# Mutating an antibody Fv against a Bacteroidales DUF3244 domain-containing protein

Target, a DUF3244 domain-containing protein from Bacteroidales: MKKNKGERPRMPAMITVDCWYGNGELSIEFRDPEGECDITVTDTATGFTVTDTFDSTLPYTIYIGTPQSATITLSTEEGNTYYGEIH

Starting Fv, with its heavy chain (HC) and light chain (LC) each numbered sequentially: VH: EVQLVESGGDLVKPGGSLKLSCAASGFTFSKHAMSWVRQTPDKRLEWVATIFPNGDITYYPDTVKGRFTISRDNAKNTLYLQMSSLKSEDTAMYYCTRTQQLGGGMIEAIDYWGQGTSVTVSS VL: NIMMTQSPSSLAVSAGEKVTMNCKSSQSLYHRQFKRNYLAWYQQKPGQSPKLLIYWGSTRYSGVPDRFTGSGSGTDFTLTISSVQTEDLAVYYCHQNKKPLIITFGGGTKLEIK

Here is the predicted structure of the unmutated complex.
Amino acid sequence: MKKNKGERPRMPAMITVDCWYGNGELSIEFRDPEGECDITVTDTATGFTVTDTFDSTLPYTIYIGTPQSATITLSTEEGNTYYGEIH
Amino acid sequence: EVQLVESGGDLVKPGGSLKLSCAASGFTFSKHAMSWVRQTPDKRLEWVATIFPNGDITYYPDTVKGRFTISRDNAKNTLYLQMSSLKSEDTAMYYCTRTQQLGGGMIEAIDYWGQGTSVTVSS
Amino acid sequence: NIMMTQSPSSLAVSAGEKVTMNCKSSQSLYHRQFKRNYLAWYQQKPGQSPKLLIYWGSTRYSGVPDRFTGSGSGTDFTLTISSVQTEDLAVYYCHQNKKPLIITFGGGTKLEIK
Repeated sequence: MKKNKGERPRMPAMITVDCWYGNGELSIEFRDPEGECDITVTDTATGFTVTDTFDSTLPYTIYIGTPQSATITLSTEEGNTYYGEIH
Repeated sequence: EVQLVESGGDLVKPGGSLKLSCAASGFTFSKHAMSWVRQTPDKRLEWVATIFPNGDITYYPDTVKGRFTISRDNAKNTLYLQMSSLKSEDTAMYYCTRTQQLGGGMIEAIDYWGQGTSVTVSS
Repeated sequence: NIMMTQSPSSLAVSAGEKVTMNCKSSQSLYHRQFKRNYLAWYQQKPGQSPKLLIYWGSTRYSGVPDRFTGSGSGTDFTLTISSVQTEDLAVYYCHQNKKPLIITFGGGTKLEIK
């Protein structure tokens, strides 16, 4: 996931949000919680989008299946935005 | 004109099985998430199942998980609900619903409901 | 889970009167990325299926008369009918889609015309 607060993108190894994808499941865990977090997952081939919200103090899991590609956006109560992709 | 037409509702005994169908027309069926929503005799609305456009992702509340299976056949524009181990609390009007995606894929609301098919589970 | 509470459970008014009904959610329905409240209102007339009235908290669905107004944000939402018509006899439901994997409806508000 890339953090985008003040336009400071992060590359691998600079992770404040841990993200895992396997067996159709997306899992997210904040290293330092940021309050309520809104998540958006978009299948880039179809445009189909699902949204959800979760408490960033707890591990979060959502089943998204096996899209050919997807984007993930997290928007937190603290005002930070994180981006990720699944290929 | 968007149409959703449910069928297959019946009177069944507890422990029985029933398969509901919903014929869809007037839109590109394969681009929409579809859901079943039921209305119990006290008029409460209860979500039953959701299936994603390509059919590979399904969701259920705990009240029906393991007993109900939502499926779709995009070639036939048909949504299904397979119900098993039916209980008296499953008695309801079952609606086929389409989820509207506005602005290029945002799911915001159910914009079309079928007329419903009635399921009664009684001895 | 997001719990949805509607009030009142029923009310009766004369045609031409203003009606207000409320919907409260246990969590905010405002989505920070899209800046929309994921709250919809449905109308169910006797013997009919529900029909969409309002989405995104305040946006009227196509063909819905101007007398229907959705307002509020976050956790507190209101449906207002500015001048009730006899054909508005119905049960009105609110619905959250902020957590679409656990879809929840309010218990409904029955509107009667006297």

All structures and mutation effects here are computed predictions, not measurements.

## Mutant 1: HC Pro53Val/LC Arg32His

Note on HC Pro53Val/LC Arg32His: the pair greatly weakens predicted affinity relative to the starting design, which remains the template. In the template, HC Pro53 rests against target Phe48, while LC Arg32 forms salt bridges with target Glu36 and Asp38. The mutant cannot be placed reliably on the target. Histidine is shorter than arginine and mostly neutral, so losing the salt bridges is a plausible cost, but either mutation could be responsible.

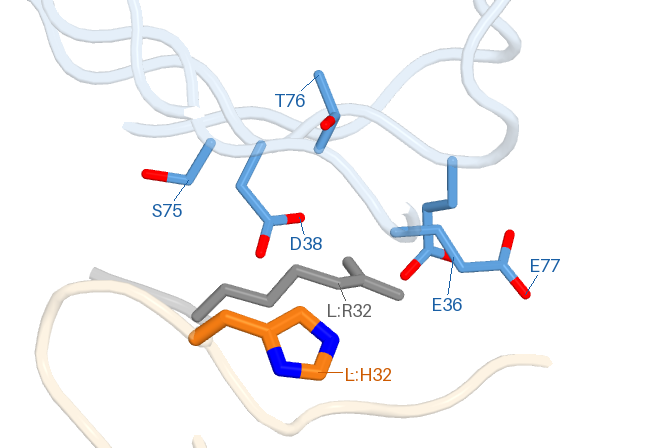
LC Arg32His, with the old side chain in gray, the new one in orange, and target Glu36, Asp38, Ser75, Thr76 and Glu77 in blue. Each close-up shows one of several predicted models, with close polar atoms joined by dashes; the discussion ignores those that don't recur across predictions.

## Mutant 2: LC Arg32His/Leu101Trp

The binder receives LC Arg32His/Leu101Trp, and the predicted outcome for binding is a steep decline. Again no trustworthy pose emerges. LC Leu101 lies against target Ile62 in the template, where tryptophan may be too bulky. Suspicion also falls on LC Arg32His, shared with the previous mutant, though neither mutant isolates it. The template stays.

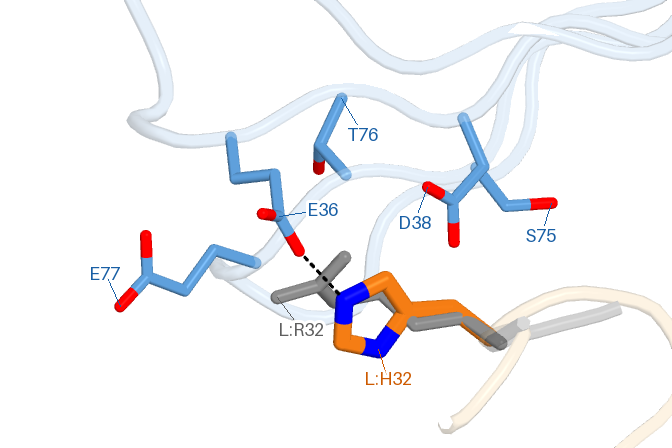
LC Arg32His beside target Glu36, Asp38 and Ser75 through Glu77.

## Mutant 3: HC Ile57Gln/LC His31Phe/LC Pro100Ile

In predicted binding, the HC Ile57Gln/LC His31Phe/LC Pro100Ile mutant is improved, and it becomes the template. In CDR-L3, LC Ile100 keeps proline's contact with target Thr51, adds target Val50, and forms a backbone-to-backbone hydrogen bond with Thr51. Proline has no amide hydrogen, so replacing it may let the loop pair with this target strand. Nearby, LC Lys98 gains a salt bridge with target Glu36 and a backbone hydrogen bond to target Thr51.

LC Phe31 covers target Asp38 and Thr51 as histidine did. HC Gln57 keeps target Tyr63 and Gly65 but loses Ile64. The gain belongs to the three mutations together.

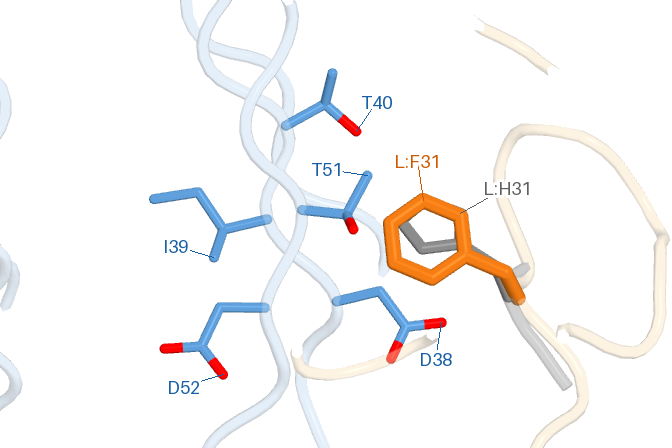
LC His31Phe with target Asp38, Ile39, Thr40, Thr51 and Asp52.

## Mutant 4: LC Lys98Asn

With LC Lys98Asn, the binder is expected to rank far below the template, which is kept. The lysine pairs with target Glu36 and Asp38 and leans on target Thr53; with asparagine, no dependable complex is found. A short, neutral amide cannot form those salt bridges, which suggests that this acidic patch needs lysine's charge, its reach, or both.

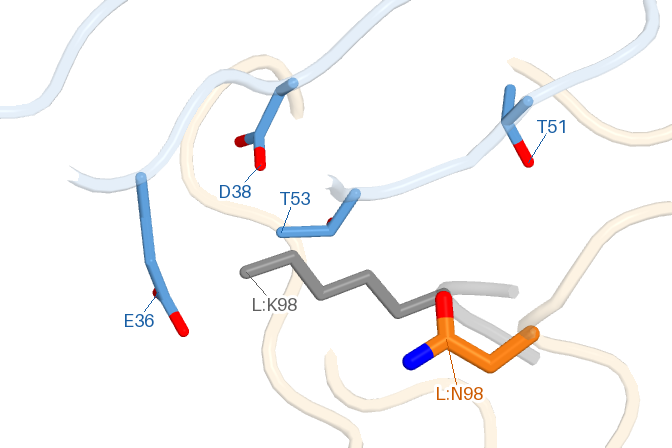
LC Lys98Asn with target Glu36, Asp38, Thr51 and Thr53.

## Mutant 5: LC Arg32Ile

Note on LC Arg32Ile: it weakens predicted affinity and is dropped. At this CDR-L1 position, isoleucine preserves the backbone hydrogen bond to target Asp38 and still touches target Asp38, Ser75 and Thr76. Both of arginine's salt bridges disappear, along with its contact with target Glu77, and LC Lys98 loses its bridge to target Glu36. Packing alone apparently cannot replace charge pairing here.

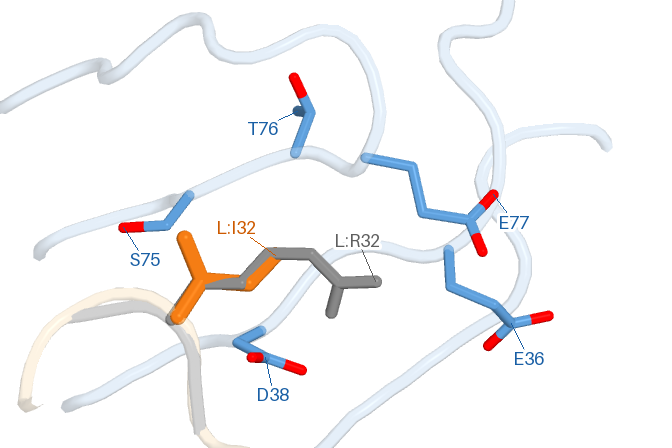
LC Arg32Ile facing target Glu36, Asp38, Ser75, Thr76 and Glu77.

## Mutant 6: HC Gly55Glu/Met106Ile

The binder takes HC Gly55Glu/Met106Ile. The computed outcome for binding is an improvement, and both mutations enter the template. HC Met106 in CDR-H3 has no stable contact, whereas isoleucine settles against target Thr49. Its branched, less flexible side chain may hold that position more readily. HC position 55 makes no lasting contact as either glycine or glutamate, so the contacts do not reveal its share, if any.

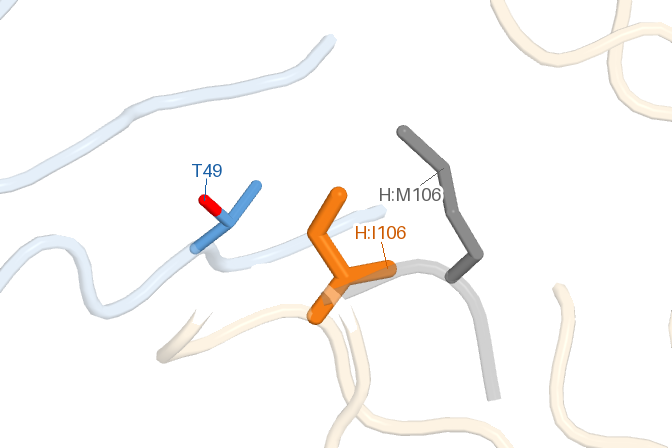
HC Met106Ile near target Thr49, with the old binder laid onto the new pose.

## Mutant 7: LC Ile100Leu/Leu101Phe

As modelled, binding of the LC Ile100Leu/Leu101Phe mutant is impaired, so the template stands. LC Leu100 retains the backbone hydrogen bond with target Thr51 and the contact with Val50, but stops packing against Thr51. LC Phe101 keeps target Ile62 and trades Val50 for Asp52. Exchanging a hydrophobic neighbor for a carboxylate may suit the ring poorly, although the two mutations cannot be separated.

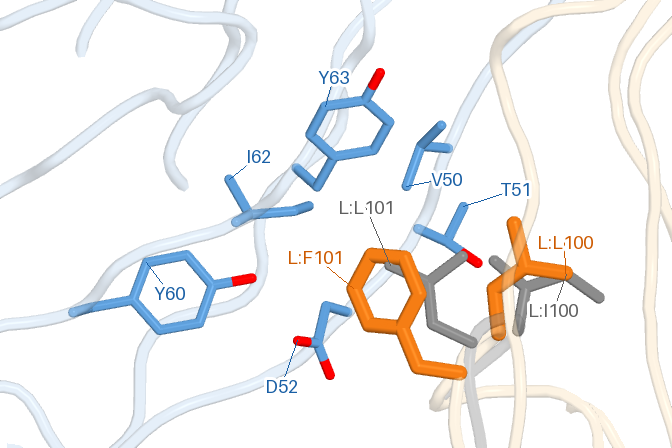
LC Ile100Leu/Leu101Phe with target Val50, Thr51, Asp52, Tyr60, Ile62 and Tyr63.

## Mutant 8: LC Lys99Arg

With LC Lys99Arg, the binder is predicted to rank above the template and replaces it. Arginine keeps lysine's salt bridge with target Asp52, its hydrogen bond to the backbone of target Thr53 and its packing there. It also lies against Asp52, perhaps because the broad guanidinium group fits the carboxylate more closely. The gain comes despite lost packing between LC Ile100 and target Thr51, and between LC Leu101 and target Val50 and Ile62.

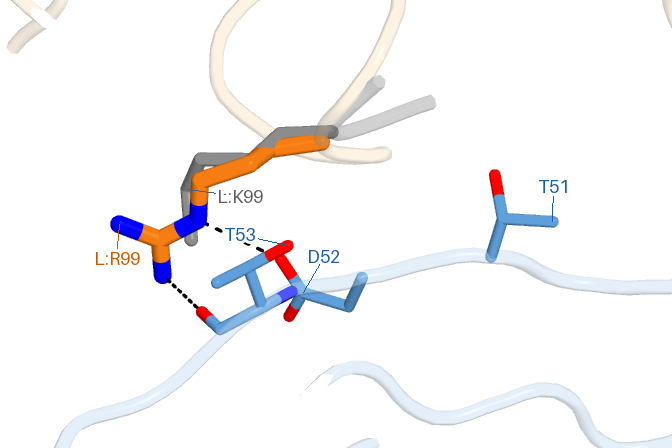
LC Lys99Arg alongside target Thr51, Asp52 and Thr53.

## Mutant 9: LC Tyr38Arg

Note on LC Tyr38Arg: it lowers computed affinity and is not kept. The tyrosine only grazes target Thr51, while arginine hydrogen-bonds to it. However, LC Lys98 loses its salt bridge with target Asp38 and its backbone hydrogen bond to Thr51, and LC Arg99 no longer packs against target Asp52. The new bond seems to come at the expense of more valuable CDR-L3 contacts.

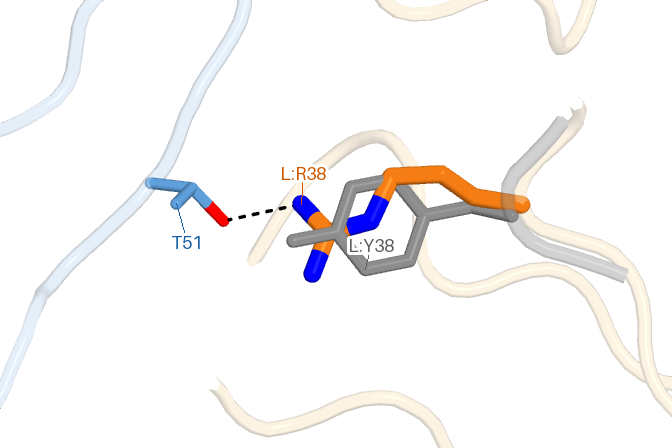
LC Tyr38Arg and target Thr51.

## Mutant 10: HC Asp56Phe/LC Arg32Gln/LC Arg99Thr

The mutations HC Asp56Phe/LC Arg32Gln/LC Arg99Thr are made together. Predicted binding declines sharply, and the template is unchanged. The mutant has no reliable pose. Neutral residues replace the two arginines that pair with target Glu36, Asp38 and Asp52, a likely source of the loss. Replacing HC Asp56, whose backbone hydrogen-bonds to target Tyr63, may also contribute.

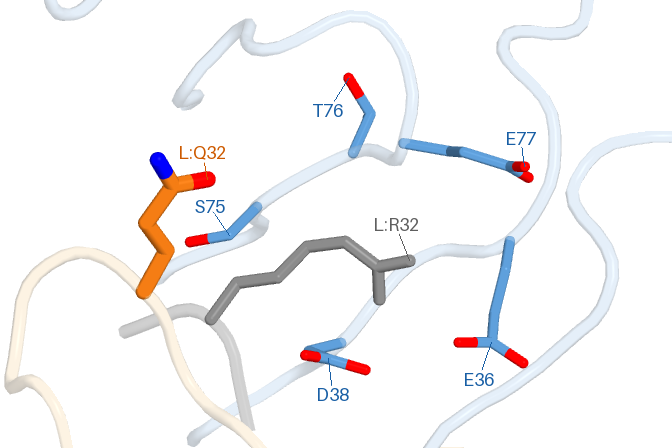
LC Arg32Gln near target Glu36, Asp38 and Ser75 through Glu77, with the mutant laid onto the earlier design's pose.

## Mutant 11: LC Phe31His

Binding-wise, the LC Phe31His mutant is predicted to be severely impaired, and phenylalanine stays. In the current template, LC Phe31 spans target Asp38, Thr40 and Thr51, across two strands. Histidine touches only Asp38. This reversion isolates one mutation from mutant 3 and shows that it matters in the present background, probably because the larger, nonpolar ring covers the threonines better.

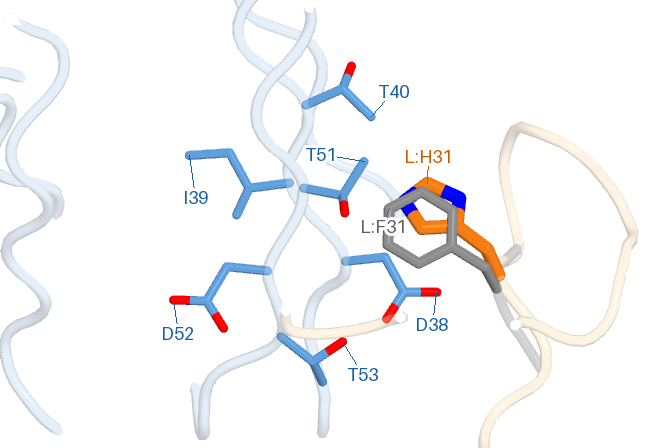
LC Phe31His with target Asp38 through Thr40 and Thr51 through Thr53.

## Mutant 12: LC Phe31Lys

With LC Phe31Lys, the binder is expected to fall far below the template, and the mutation is set aside. Lysine touches target Asp38 and hydrogen-bonds to target Thr51, but packs against neither threonine. LC Arg32 loses packing with target Glu36 and Asp38, and HC Gly105 loses its backbone hydrogen bond with target Thr49. New contacts from LC Gln33 to target Asp38 and from LC Ile100 to target Asp52 do not compensate. Even beside an acidic residue, positive charge appears to be a poor substitute for the ring.

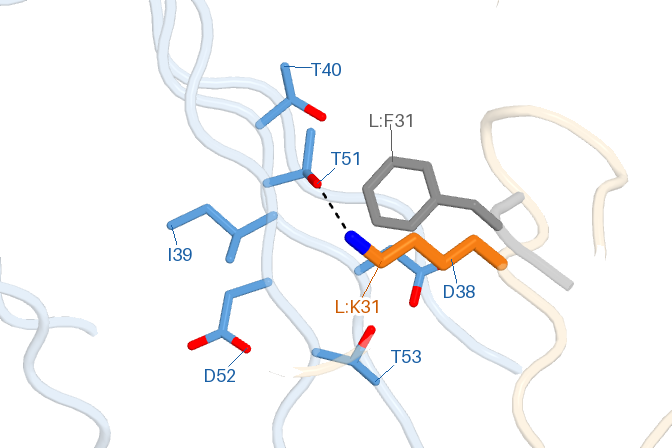
LC Phe31Lys with target Asp38, Thr40, Thr51 and their neighbors.

## Mutant 13: LC Phe31Ile

Note on LC Phe31Ile: it greatly reduces modelled affinity, so the template holds. Isoleucine merely brushes target Asp38 and Thr40 and misses Thr51, while LC Arg32 loses packing with target Glu36 and Glu77. Hydrophobicity alone seems insufficient. Together, the histidine, lysine and isoleucine mutants point to a need for a broad, flat, nonpolar side chain.

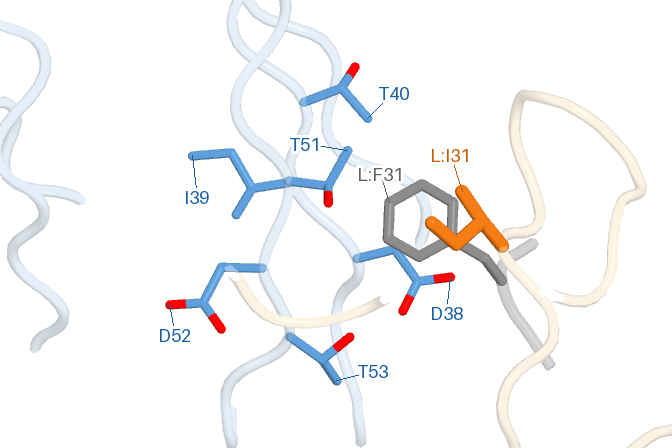
LC Phe31Ile beside target Asp38 through Thr40 and Thr51 through Thr53.

## Mutant 14: HC Ile107Arg

The binder receives HC Ile107Arg. The predicted result is a large decline in binding, and the mutation is discarded. In this template, the CDR-H3 isoleucine has no persistent target contact, whereas arginine reaches target Phe48 and hydrogen-bonds to target Thr51. These added contacts do not explain the decline. Burying a charge without an acidic partner, or disturbing the loop's shape, are possible causes.

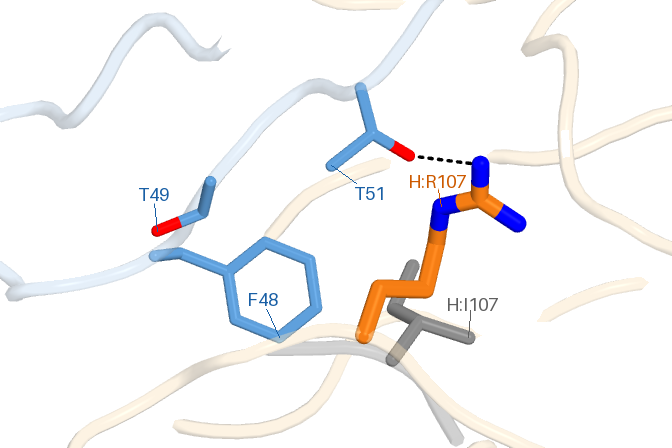
HC Ile107Arg with target Phe48, Thr49 and Thr51.

## Mutant 15: LC Asn97Tyr

In computed binding, the LC Asn97Tyr mutant is strongly impaired and is not carried forward. Both residues make only glancing contact with target Thr51. Elsewhere, packing is lost between HC Tyr59 and target Tyr63 and between LC Arg99 and target Asp52, while HC Asp56 gains a hydrogen bond to the backbone of target Thr66. Shifts in both chains suggest that the bulky ring alters how the Fv sits.

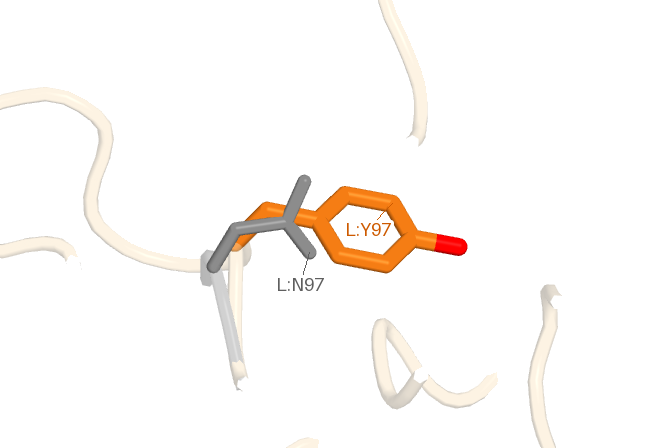
LC Asn97Tyr, with no target residue close enough to be drawn.

## Mutant 16: HC Asp56Ile/LC Arg32Asn/LC Phe34Trp

With HC Asp56Ile/LC Arg32Asn/LC Phe34Trp, the binder is predicted to rank far below the template, which remains. No credible pose is obtained. Asparagine cannot supply the salt bridges of LC Arg32, and tryptophan may crowd target Thr40 and Thr51, where LC Phe34 rests. HC Asp56 contacts target Tyr63 through its backbone, so its replacement is harder to interpret. No single mutation can be blamed.

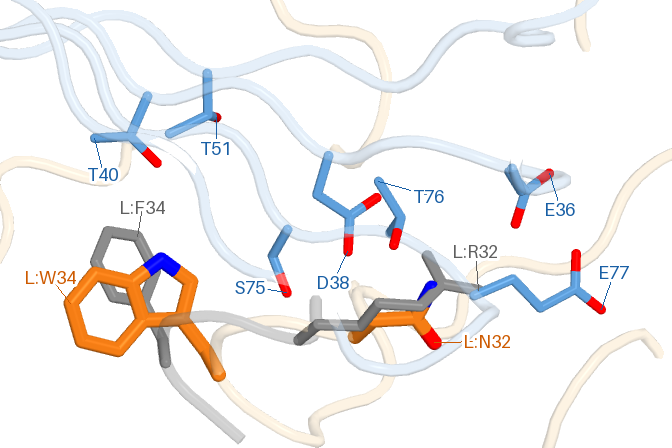
LC Arg32Asn/Phe34Trp with target Glu36, Asp38, Thr40, Thr51 and Ser75 through Glu77.

## Mutant 17: HC Phe52Asp/HC Asp56Tyr/LC Arg32Met

Note on HC Phe52Asp/HC Asp56Tyr/LC Arg32Met: the combination sharply weakens predicted affinity and is dropped. HC Asp52 still touches target Phe48 but loses Val50 and brings a negative charge close to target Asp43. LC Met32 keeps the backbone hydrogen bond to target Asp38 but neither salt bridge. HC Tyr56 exchanges the bond to target Tyr63 for packing against target Thr66 and Pro67, and HC Pro53 gains target Thr46. Charge repulsion and lost salt bridges plausibly outweigh the new packing, though their shares are unknown.

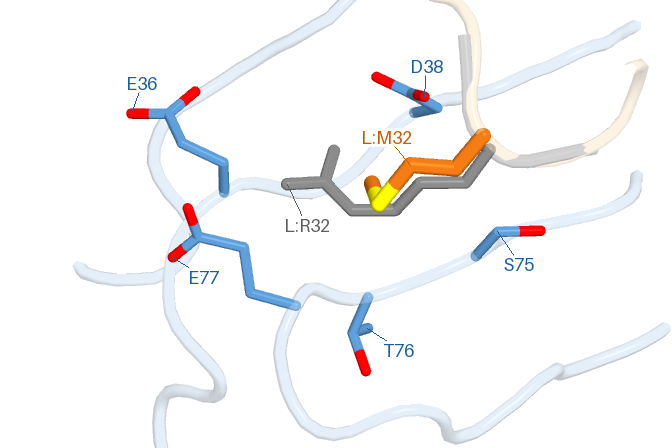
LC Arg32Met with target Glu36, Asp38, Ser75, Thr76 and Glu77.

## The best design

Mutant 8 is the best overall and is predicted to bind far better than the start. It carries HC Gly55Glu/Ile57Gln/Met106Ile and LC His31Phe/Lys99Arg/Pro100Ile, and its interface is modelled with confidence.

Final sequence: VH: EVQLVESGGDLVKPGGSLKLSCAASGFTFSKHAMSWVRQTPDKRLEWVATIFPNEDQTYYPDTVKGRFTISRDNAKNTLYLQMSSLKSEDTAMYYCTRTQQLGGGIIEAIDYWGQGTSVTVSS VL: NIMMTQSPSSLAVSAGEKVTMNCKSSQSLYFRQFKRNYLAWYQQKPGQSPKLLIYWGSTRYSGVPDRFTGSGSGTDFTLTISSVQTEDLAVYYCHQNKRILIITFGGGTKLEIK

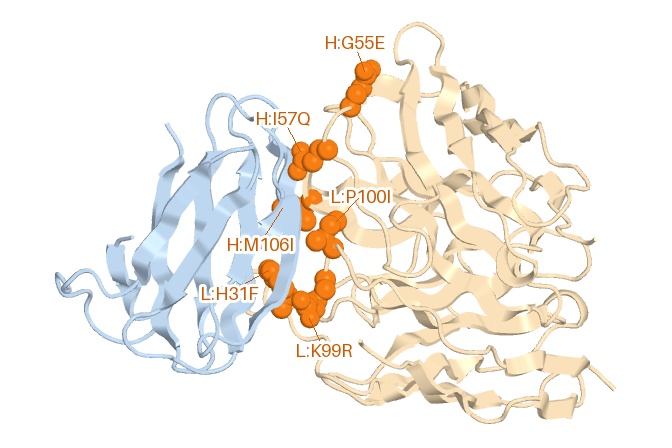
The whole final complex, with the target in pale blue, the binder in pale orange and side chains that differ from the start as orange spheres.

## What this target wants from a binder

The predictions favor long, positively charged side chains facing the target's acidic residues: LC Arg32 and LC Lys98 for target Glu36 and Asp38, and arginine over lysine at LC 99 for target Asp52. At LC 31 they strongly favor phenylalanine, lying across target Asp38, Thr40 and Thr51.

The favored design also pairs its backbone with a target strand, LC Ile100 with Thr51 and HC Gly105 with Thr49, which argues against proline at LC 100. HC Ala33, Phe52, Pro53 and Gln101 surround target Phe48 with mostly nonpolar packing, though none is tested alone.

The predictions disfavor neutralizing LC 32 or 98, putting histidine, lysine or isoleucine at LC 31, and enlarging LC 97 to tyrosine. They also disfavor arginine at LC 38 or HC 107, even though each adds a hydrogen bond to target Thr51. Positive charge appears useful where it forms a salt bridge and leaves the neighboring charge pairs intact.